A lone tryptophan sat in a short helix near the N-terminus of the target, an ArsR family transcriptional regulator from Candidatus Thorarchaeota. The site around it ran from acidic residues across greasy helical faces to a histidine, and the binder was a 115-residue nanobody. None of these designs was made or assayed; all structures and binding effects were predictions.

Target: MVIVGRWKVDSDTSDEPVYELIQLMSSLNDTRRAILLALAHIYPRSVSGVQLSRLIGYSGKSRSLYRGVISHLKENEMIQIDQLTPKLYAIRINNEHPLLTILVDLCKVHGKLSRKMYLKALEEE

Starting nanobody: QLQLVESGGGLVQAGGSMRLSCAASRNINSLYTGWHRQAPGKQRELVAKILVSGPEYIDSVKGRFTISRDNTKNTVYLQMNSLKVEDTAVYYCGALDVVTGSDYWGQGTQVTVSS

A model of the two together, with the target as the first chain:
Amino acid sequence: MVIVGRWKVDSDTSDEPVYELIQLMSSLNDTRRAILLALAHIYPRSVSGVQLSRLIGYSGKSRSLYRGVISHLKENEMIQIDQLTPKLYAIRINNEHPLLTILVDLCKVHGKLSRKMYLKALEEE
Amino acid sequence: QLQLVESGGGLVQAGGSMRLSCAASRNINSLYTGWHRQAPGKQRELVAKILVSGPEYIDSVKGRFTISRDNTKNTVYLQMNSLKVEDTAVYYCGALDVVTGSDYWGQGTQVTVSS
């Protein structure tokens, strides 16, 4: 909310959900923000946990902490997980989340270069 | 860290036009971008912004100023037409990172409108 006054013009309230998204994102740690950003750019595509860890540069770090982050995001309904096999999950941003759908839309309009980079990284596997 | 560098300011006669540019040091795809100005003895005010909802302006510049951006060049523009003496100010390029909640500001560029 502190930032909102600097970025408002007149009585414009059309951006209020964007400011709420900023508050949500700023309350998360770097790993959770990186996960949501990557998933928002590639939506509606789903990825495995291993693919996602690669997209966000999580290699060489604790698997148990990473799984805890994924579990926390799922419990807070920020991501959707479909079990494809007993050992393989498909992870996607929850586009029904009222704030994260805004992040997805921002990525569609402004994030075409970043989307290409993420999709290219997935193909190299 | 994001760096913003404004250019294009200077002296212009009333009724004239000027185009400001703001080069960003990195990709601006997730950034909420805009322009502020600070006139002598006044507080800094937002002039124009652009994000998903498109451009928005304060009433005093509507129809005269146009904000745009070129994401391939990581650059934000402010086209100022029909300039008035009261548009005299230091103009600052700003960016708000929607992901981190951080905002960034350039050094400012002086615009002086003479009668």

Residues were numbered sequentially along each chain, not by an antibody scheme. Each round was built on, and compared with, the best design so far, called the parent sequence.

## Round 1: V98W, V99I, D103T

The CDR3 edits V98W, V99I and D103T came out behind in the prediction. Neither the start nor this variant could be placed reliably on the target, so contacts offered no explanation.

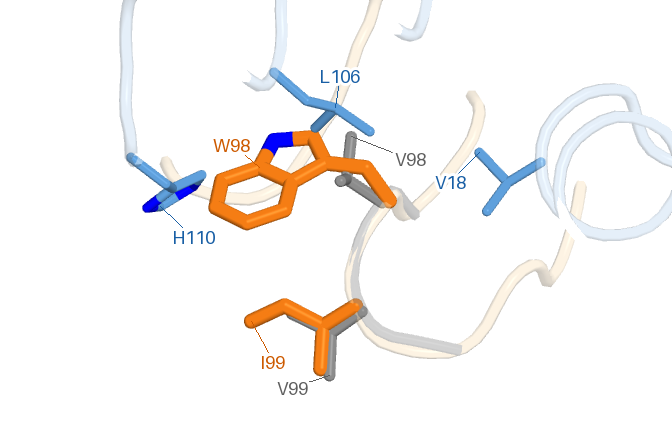
V98W and V99I near target Val18, Leu106 and His110, with the old binder laid onto the new pose (old side chains gray, new ones orange, target residues blue). Here and below, any dashes link polar atoms that lie close in one sampled model; only those that persist from model to model count as bonds in the text.

## Round 2: I58Y

I58Y, in CDR2, left predicted binding about the same. The tyrosine lay against target Asp10 to no evident benefit, and the start remained the parent sequence.

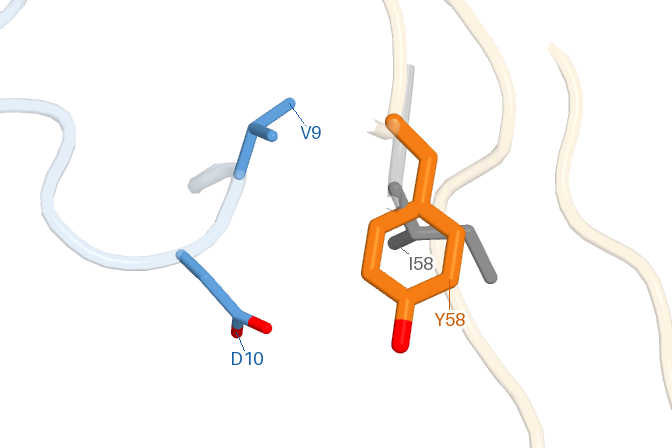
I58Y beside target Val9 and Asp10.

## Round 3: S30L

S30L, in CDR1, was predicted to strengthen binding greatly. Where the pose had been uncertain, the new leucine now rested on target Leu106 and Cys107. Replacing a small polar group with a hydrophobic one probably anchored the loop to this helix. The variant became the parent sequence.

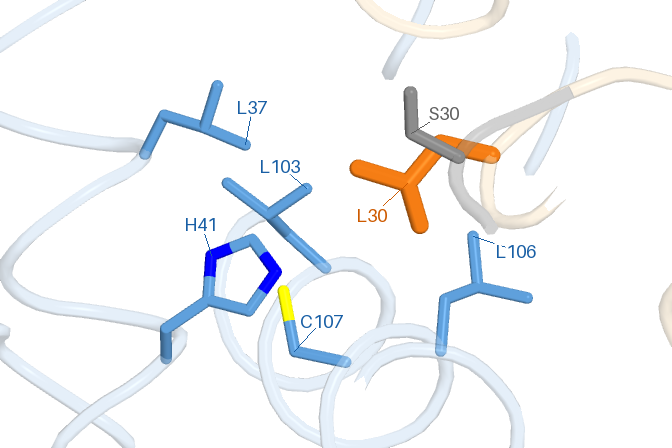
S30L among target Leu37, Leu103, Leu106 and Cys107.

## Round 4: T33I, K49H, S53T

T33I in CDR1, with K49H and S53T in CDR2, was expected to hurt badly. Binder Lys49 had formed salt bridges with target Asp12 and Asp15 and hydrogen bonds to Tyr19 and the Trp7 backbone; the shorter, mostly neutral histidine only grazed Asp15. Binder Ser53's hydrogen bond to Asp15 also disappeared, while position 33 stayed marginal. The lost polar network was the likely cost, though no edit was isolated, and all were dropped.

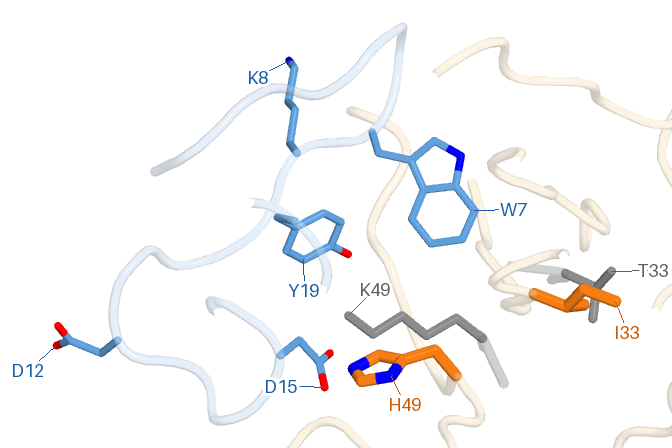
K49H and T33I with target Trp7, Asp12, Asp15 and Tyr19.

## Round 5: Y32W, T33I, D103W

Combining Y32W and T33I in CDR1 with D103W in CDR3 put the design far behind in the prediction, and its pose became unreliable. Binder Tyr32 had nestled among target Trp7, Val18, Tyr19 and Ile22 while hydrogen-bonding to Asp15, and binder Asp103 had paired with target Arg6. Tryptophans supplied neither the hydroxyl nor the charge, and may have been too bulky.

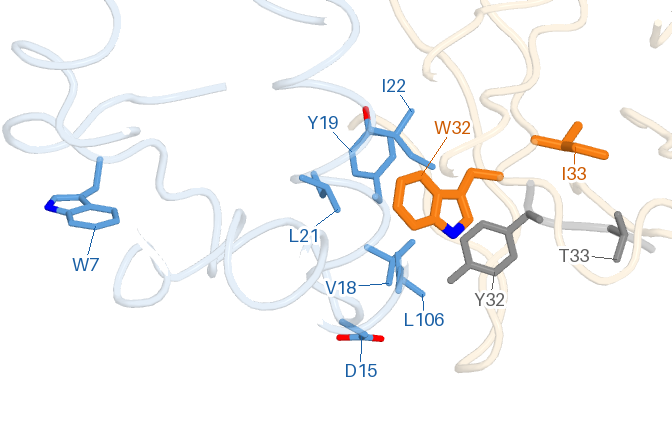
Y32W and T33I with target Trp7, Asp15, Val18, Tyr19 and Ile22.

## Round 6: N29S

The CDR1 edit N29S was predicted to weaken binding and was set aside. Like asparagine, serine touched target His110 and hydrogen-bonded to its backbone. However, the binder's framework Asn71 lost its own hydrogen bond to His110, suggesting an indirect cost.

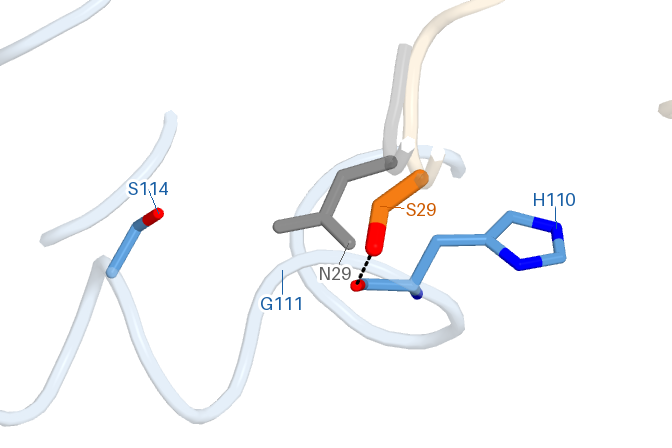
N29S near target His110, Gly111 and Ser114.

## Round 7: E56S

With E56S in CDR2, the prediction came out about level. Binder Glu56 had hydrogen-bonded to target Ser14 while sitting near the like charges of Asp12 and Asp15; serine bonded to Asp12 instead. Relief of that repulsion was apparently too small, or offset elsewhere, and the parent sequence stood.

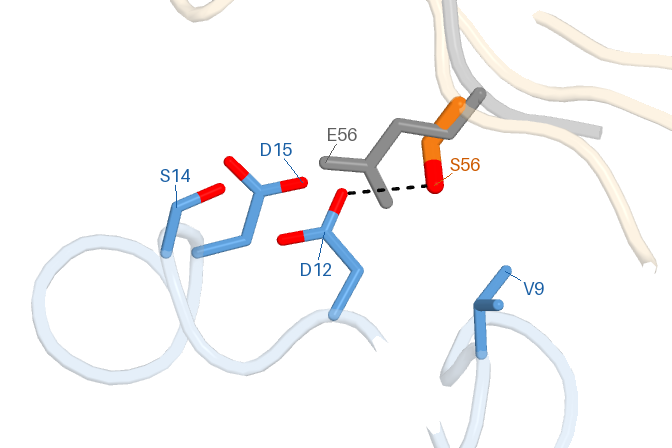
E56S beside target Asp12, Ser14 and Asp15.

## Round 8: T33M, V52L, G54E

Together, T33M in CDR1 and V52L and G54E in CDR2 were expected to help. Leucine at binder position 52 kept valine's contact with target Leu106 and exchanged Val18 for Val109. Binder Met33 only brushed target Trp7, as threonine had, and position 54 still lacked a steady partner. Among other shifts, binder Leu51 moved from target His110 to Val18, and binder Arg69 met His110. Better helix packing was plausible, but the credit belonged to the set, and all three entered the parent sequence.

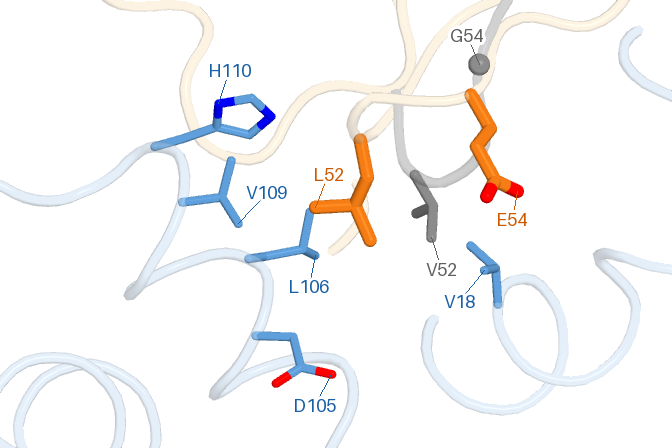
V52L and G54E with target Val18, Leu106, Val109 and His110.

## Round 9: N29D, E56R, L96R

N29D, E56R and L96R, one in each CDR, came out behind in the prediction. Binder Asp29 lacked asparagine's hydrogen bond to the target His110 backbone, while binder Arg56 gained a salt bridge to target Asp12. At position 96, arginine kept leucine's contacts with target Trp7 and Ile22 and bonded to the Ile3 backbone, but brought charge into greasy surroundings. That burial or the lost bond may have outweighed the gains.

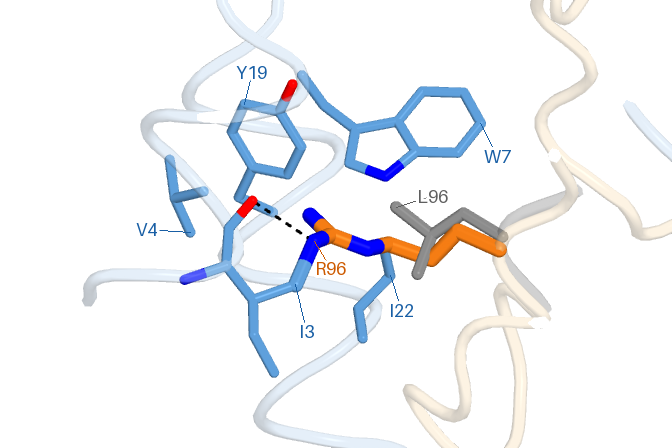
L96R among target Ile3, Trp7 and Ile22.

## Round 10: G101M

G101M, in CDR3, was predicted to weaken binding sharply. The glycine had skimmed target Ile3, Ile22 and Ser26, and with methionine no dependable pose emerged. Perhaps there was no room for the side chain, or the loop needed glycine's flexibility.

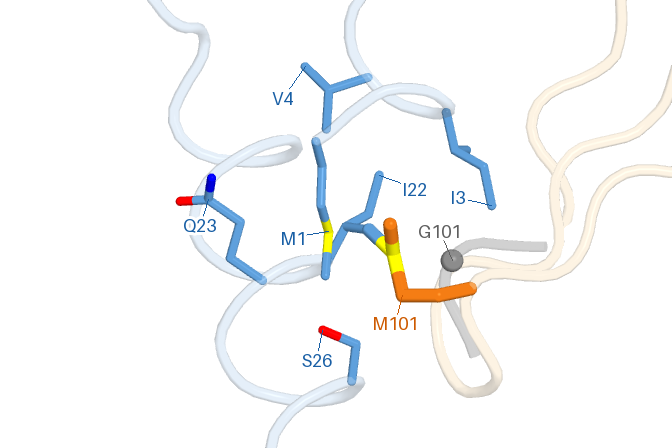
G101M near target Ile3, Ile22 and Ser26.

## Round 11: M33V

The CDR1 edit M33V was expected neither to help nor to hurt. Both side chains made only glancing contact with target Trp7, and methionine stayed.

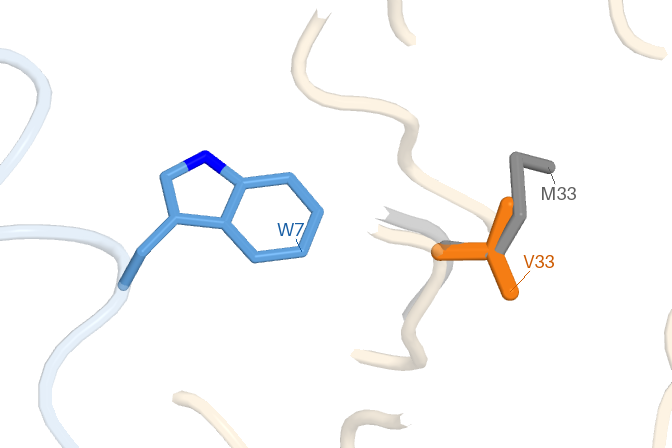
M33V beside target Trp7.

## Round 12: A95W

A95W, at the base of CDR3, fell far behind in the prediction. The large ring engaged target Trp7 no more than alanine had. CDR1 picked up contacts, but binder Val98 lost target Leu21 and Leu106, suggesting that the bulk displaced CDR3.

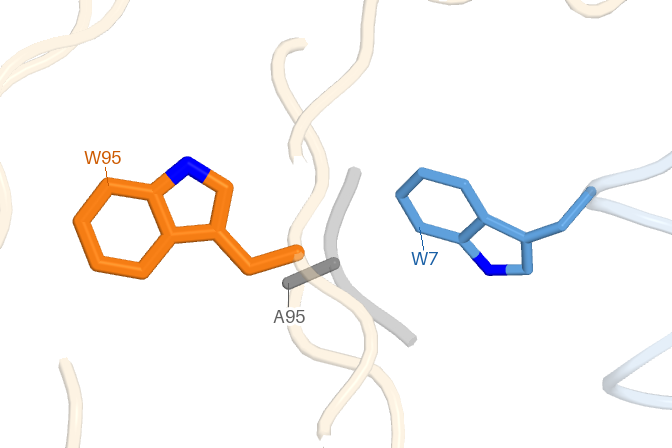
A95W beside target Trp7.

## Round 13: E56R

On its own, E56R was predicted to strengthen binding, and it joined the parent sequence. The CDR2 arginine kept the hydrogen bond to target Ser14 and replaced repulsion with a salt bridge to Asp12. Since serine had made no clear difference, the opposite charge probably mattered. This also pointed to N29D, L96R or both as the liability in round 9.

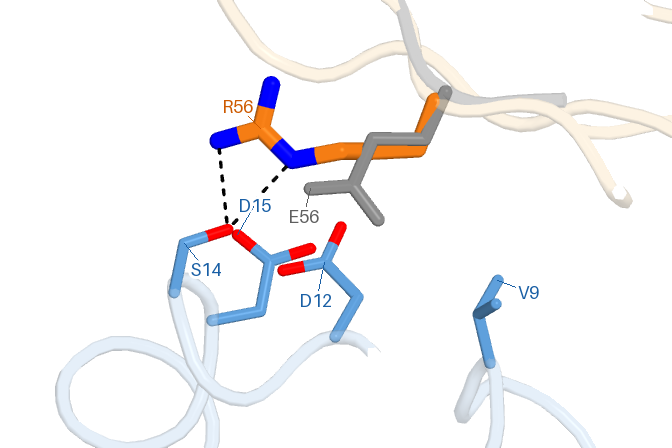
E56R with target Asp12, Ser14 and Asp15.

## Round 14: M33I

M33I, in CDR1, was expected to hurt and was not kept. Isoleucine, like methionine, scarcely reached target Trp7, but binder Tyr32 stopped packing against target Asp15, and binder Asp103 lost its hydrogen bond to Trp7. The contacts did not explain why isoleucine differed from the similarly branched valine.

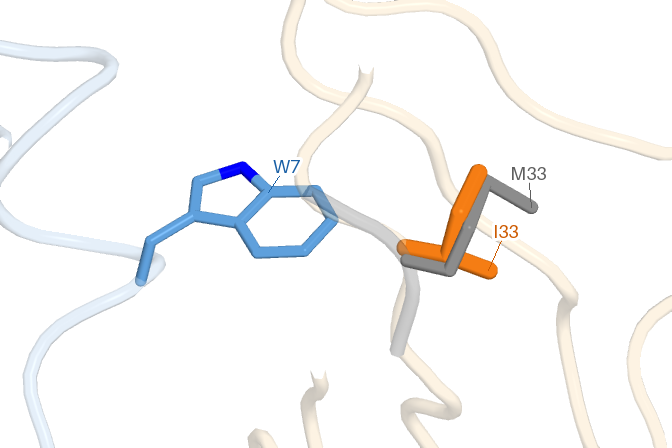
M33I beside target Trp7.

## Round 15: N29I

The prediction put N29I, also in CDR1, behind the parent sequence. Isoleucine leaned on target Val109 and His110 but gave up the hydrogen bond to the His110 backbone, and binder Leu51 and Asn71 lost their bonds to that histidine too. Asparagine seemed to support a network that no replacement fully preserved.

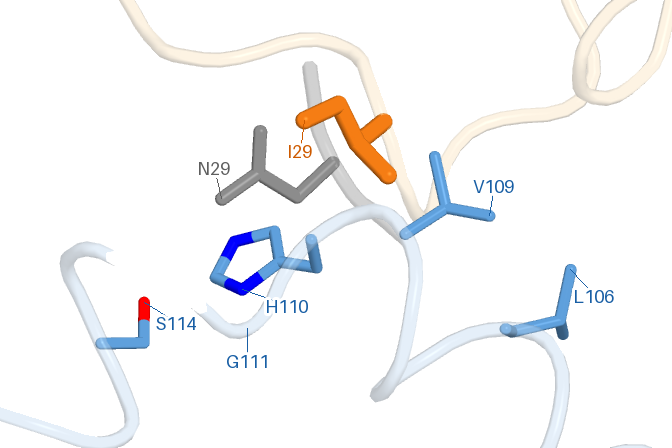
N29I near target Val109, His110 and Gly111.

## Round 16: L51N, L52Y, V98L

L51N and L52Y in CDR2, plus V98L in CDR3, were predicted to weaken binding greatly. Binder position 51 traded packing against target Val18 and Leu106, and its backbone bond to His110, for a hydrogen bond to Asp15. Binder Tyr52 left target Val109 and spread over Val18, Ile102, Asp105 and Leu106, while binder Leu98 lost target Leu21. Disturbed hydrophobic packing was a likely cause, though blame could not be divided.

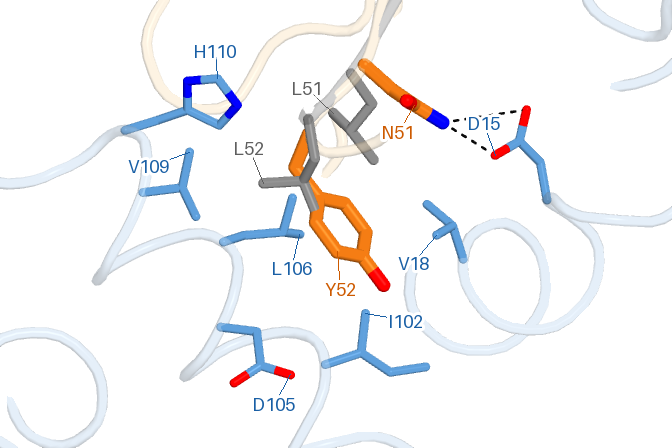
L52Y and L51N with target Asp15, Val18, Ile102, Asp105 and Leu106.

## Round 17: L51F

L51F, in CDR2, was expected to hurt severely. Phenylalanine still touched target Val18 and Leu106, but the hydrogen bond from its backbone to His110 was gone. Binder Val98 also lost target Leu106, and binder Asp103 its bond to target Trp7. The position appeared to need leucine's shape as well as its hydrophobicity.

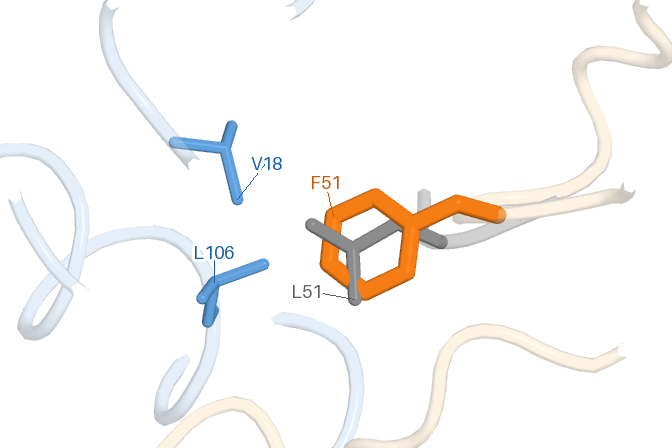
L51F with target Val18 and Leu106.

## The final design

The best design came from round 13, carried S30L, T33M, V52L, G54E and E56R, and came out far ahead of the start in the prediction, with a confidently modelled interface.

Final nanobody: QLQLVESGGGLVQAGGSMRLSCAASRNINLLYMGWHRQAPGKQRELVAKILLSEPRYIDSVKGRFTISRDNTKNTVYLQMNSLKVEDTAVYYCGALDVVTGSDYWGQGTQVTVSS

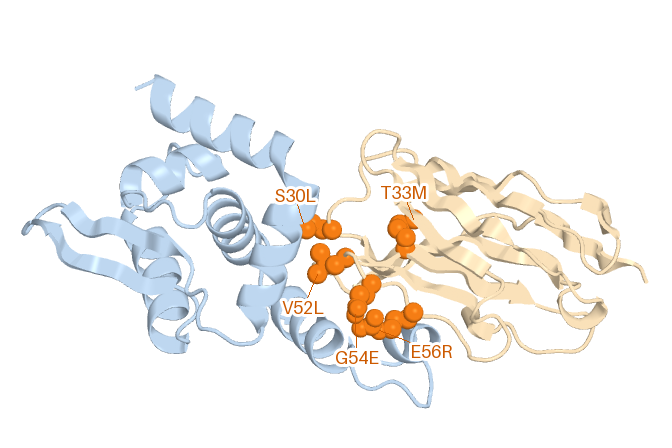
The whole final complex, with the target pale blue, the binder pale orange and side chains that differ from the start as orange spheres.

The predictions favored medium-sized aliphatic side chains against the target's helices: binder Leu30, Leu51, Leu52 and Val98 around target Leu106, with Leu30 giving the clearest single gain. Target Trp7 was enclosed by binder Lys49 and Leu96 and the framework residues His36, Leu46 and Trp105.

They also favored matched polar partners: binder Arg56 and Lys49 opposite target Asp12 and Asp15, binder Tyr32 bonding to Asp15, binder Asp103 opposite target Arg6, and binder Asn29 and Asn71 at target His110. They disfavored extra bulk at binder positions 51, 95 and 101, isoleucine at 33, and replacing Asn29. Changes to binder Tyr32, Lys49, Leu96, Val98 and Asp103 also looked unfavorable, but were seen only alongside other edits.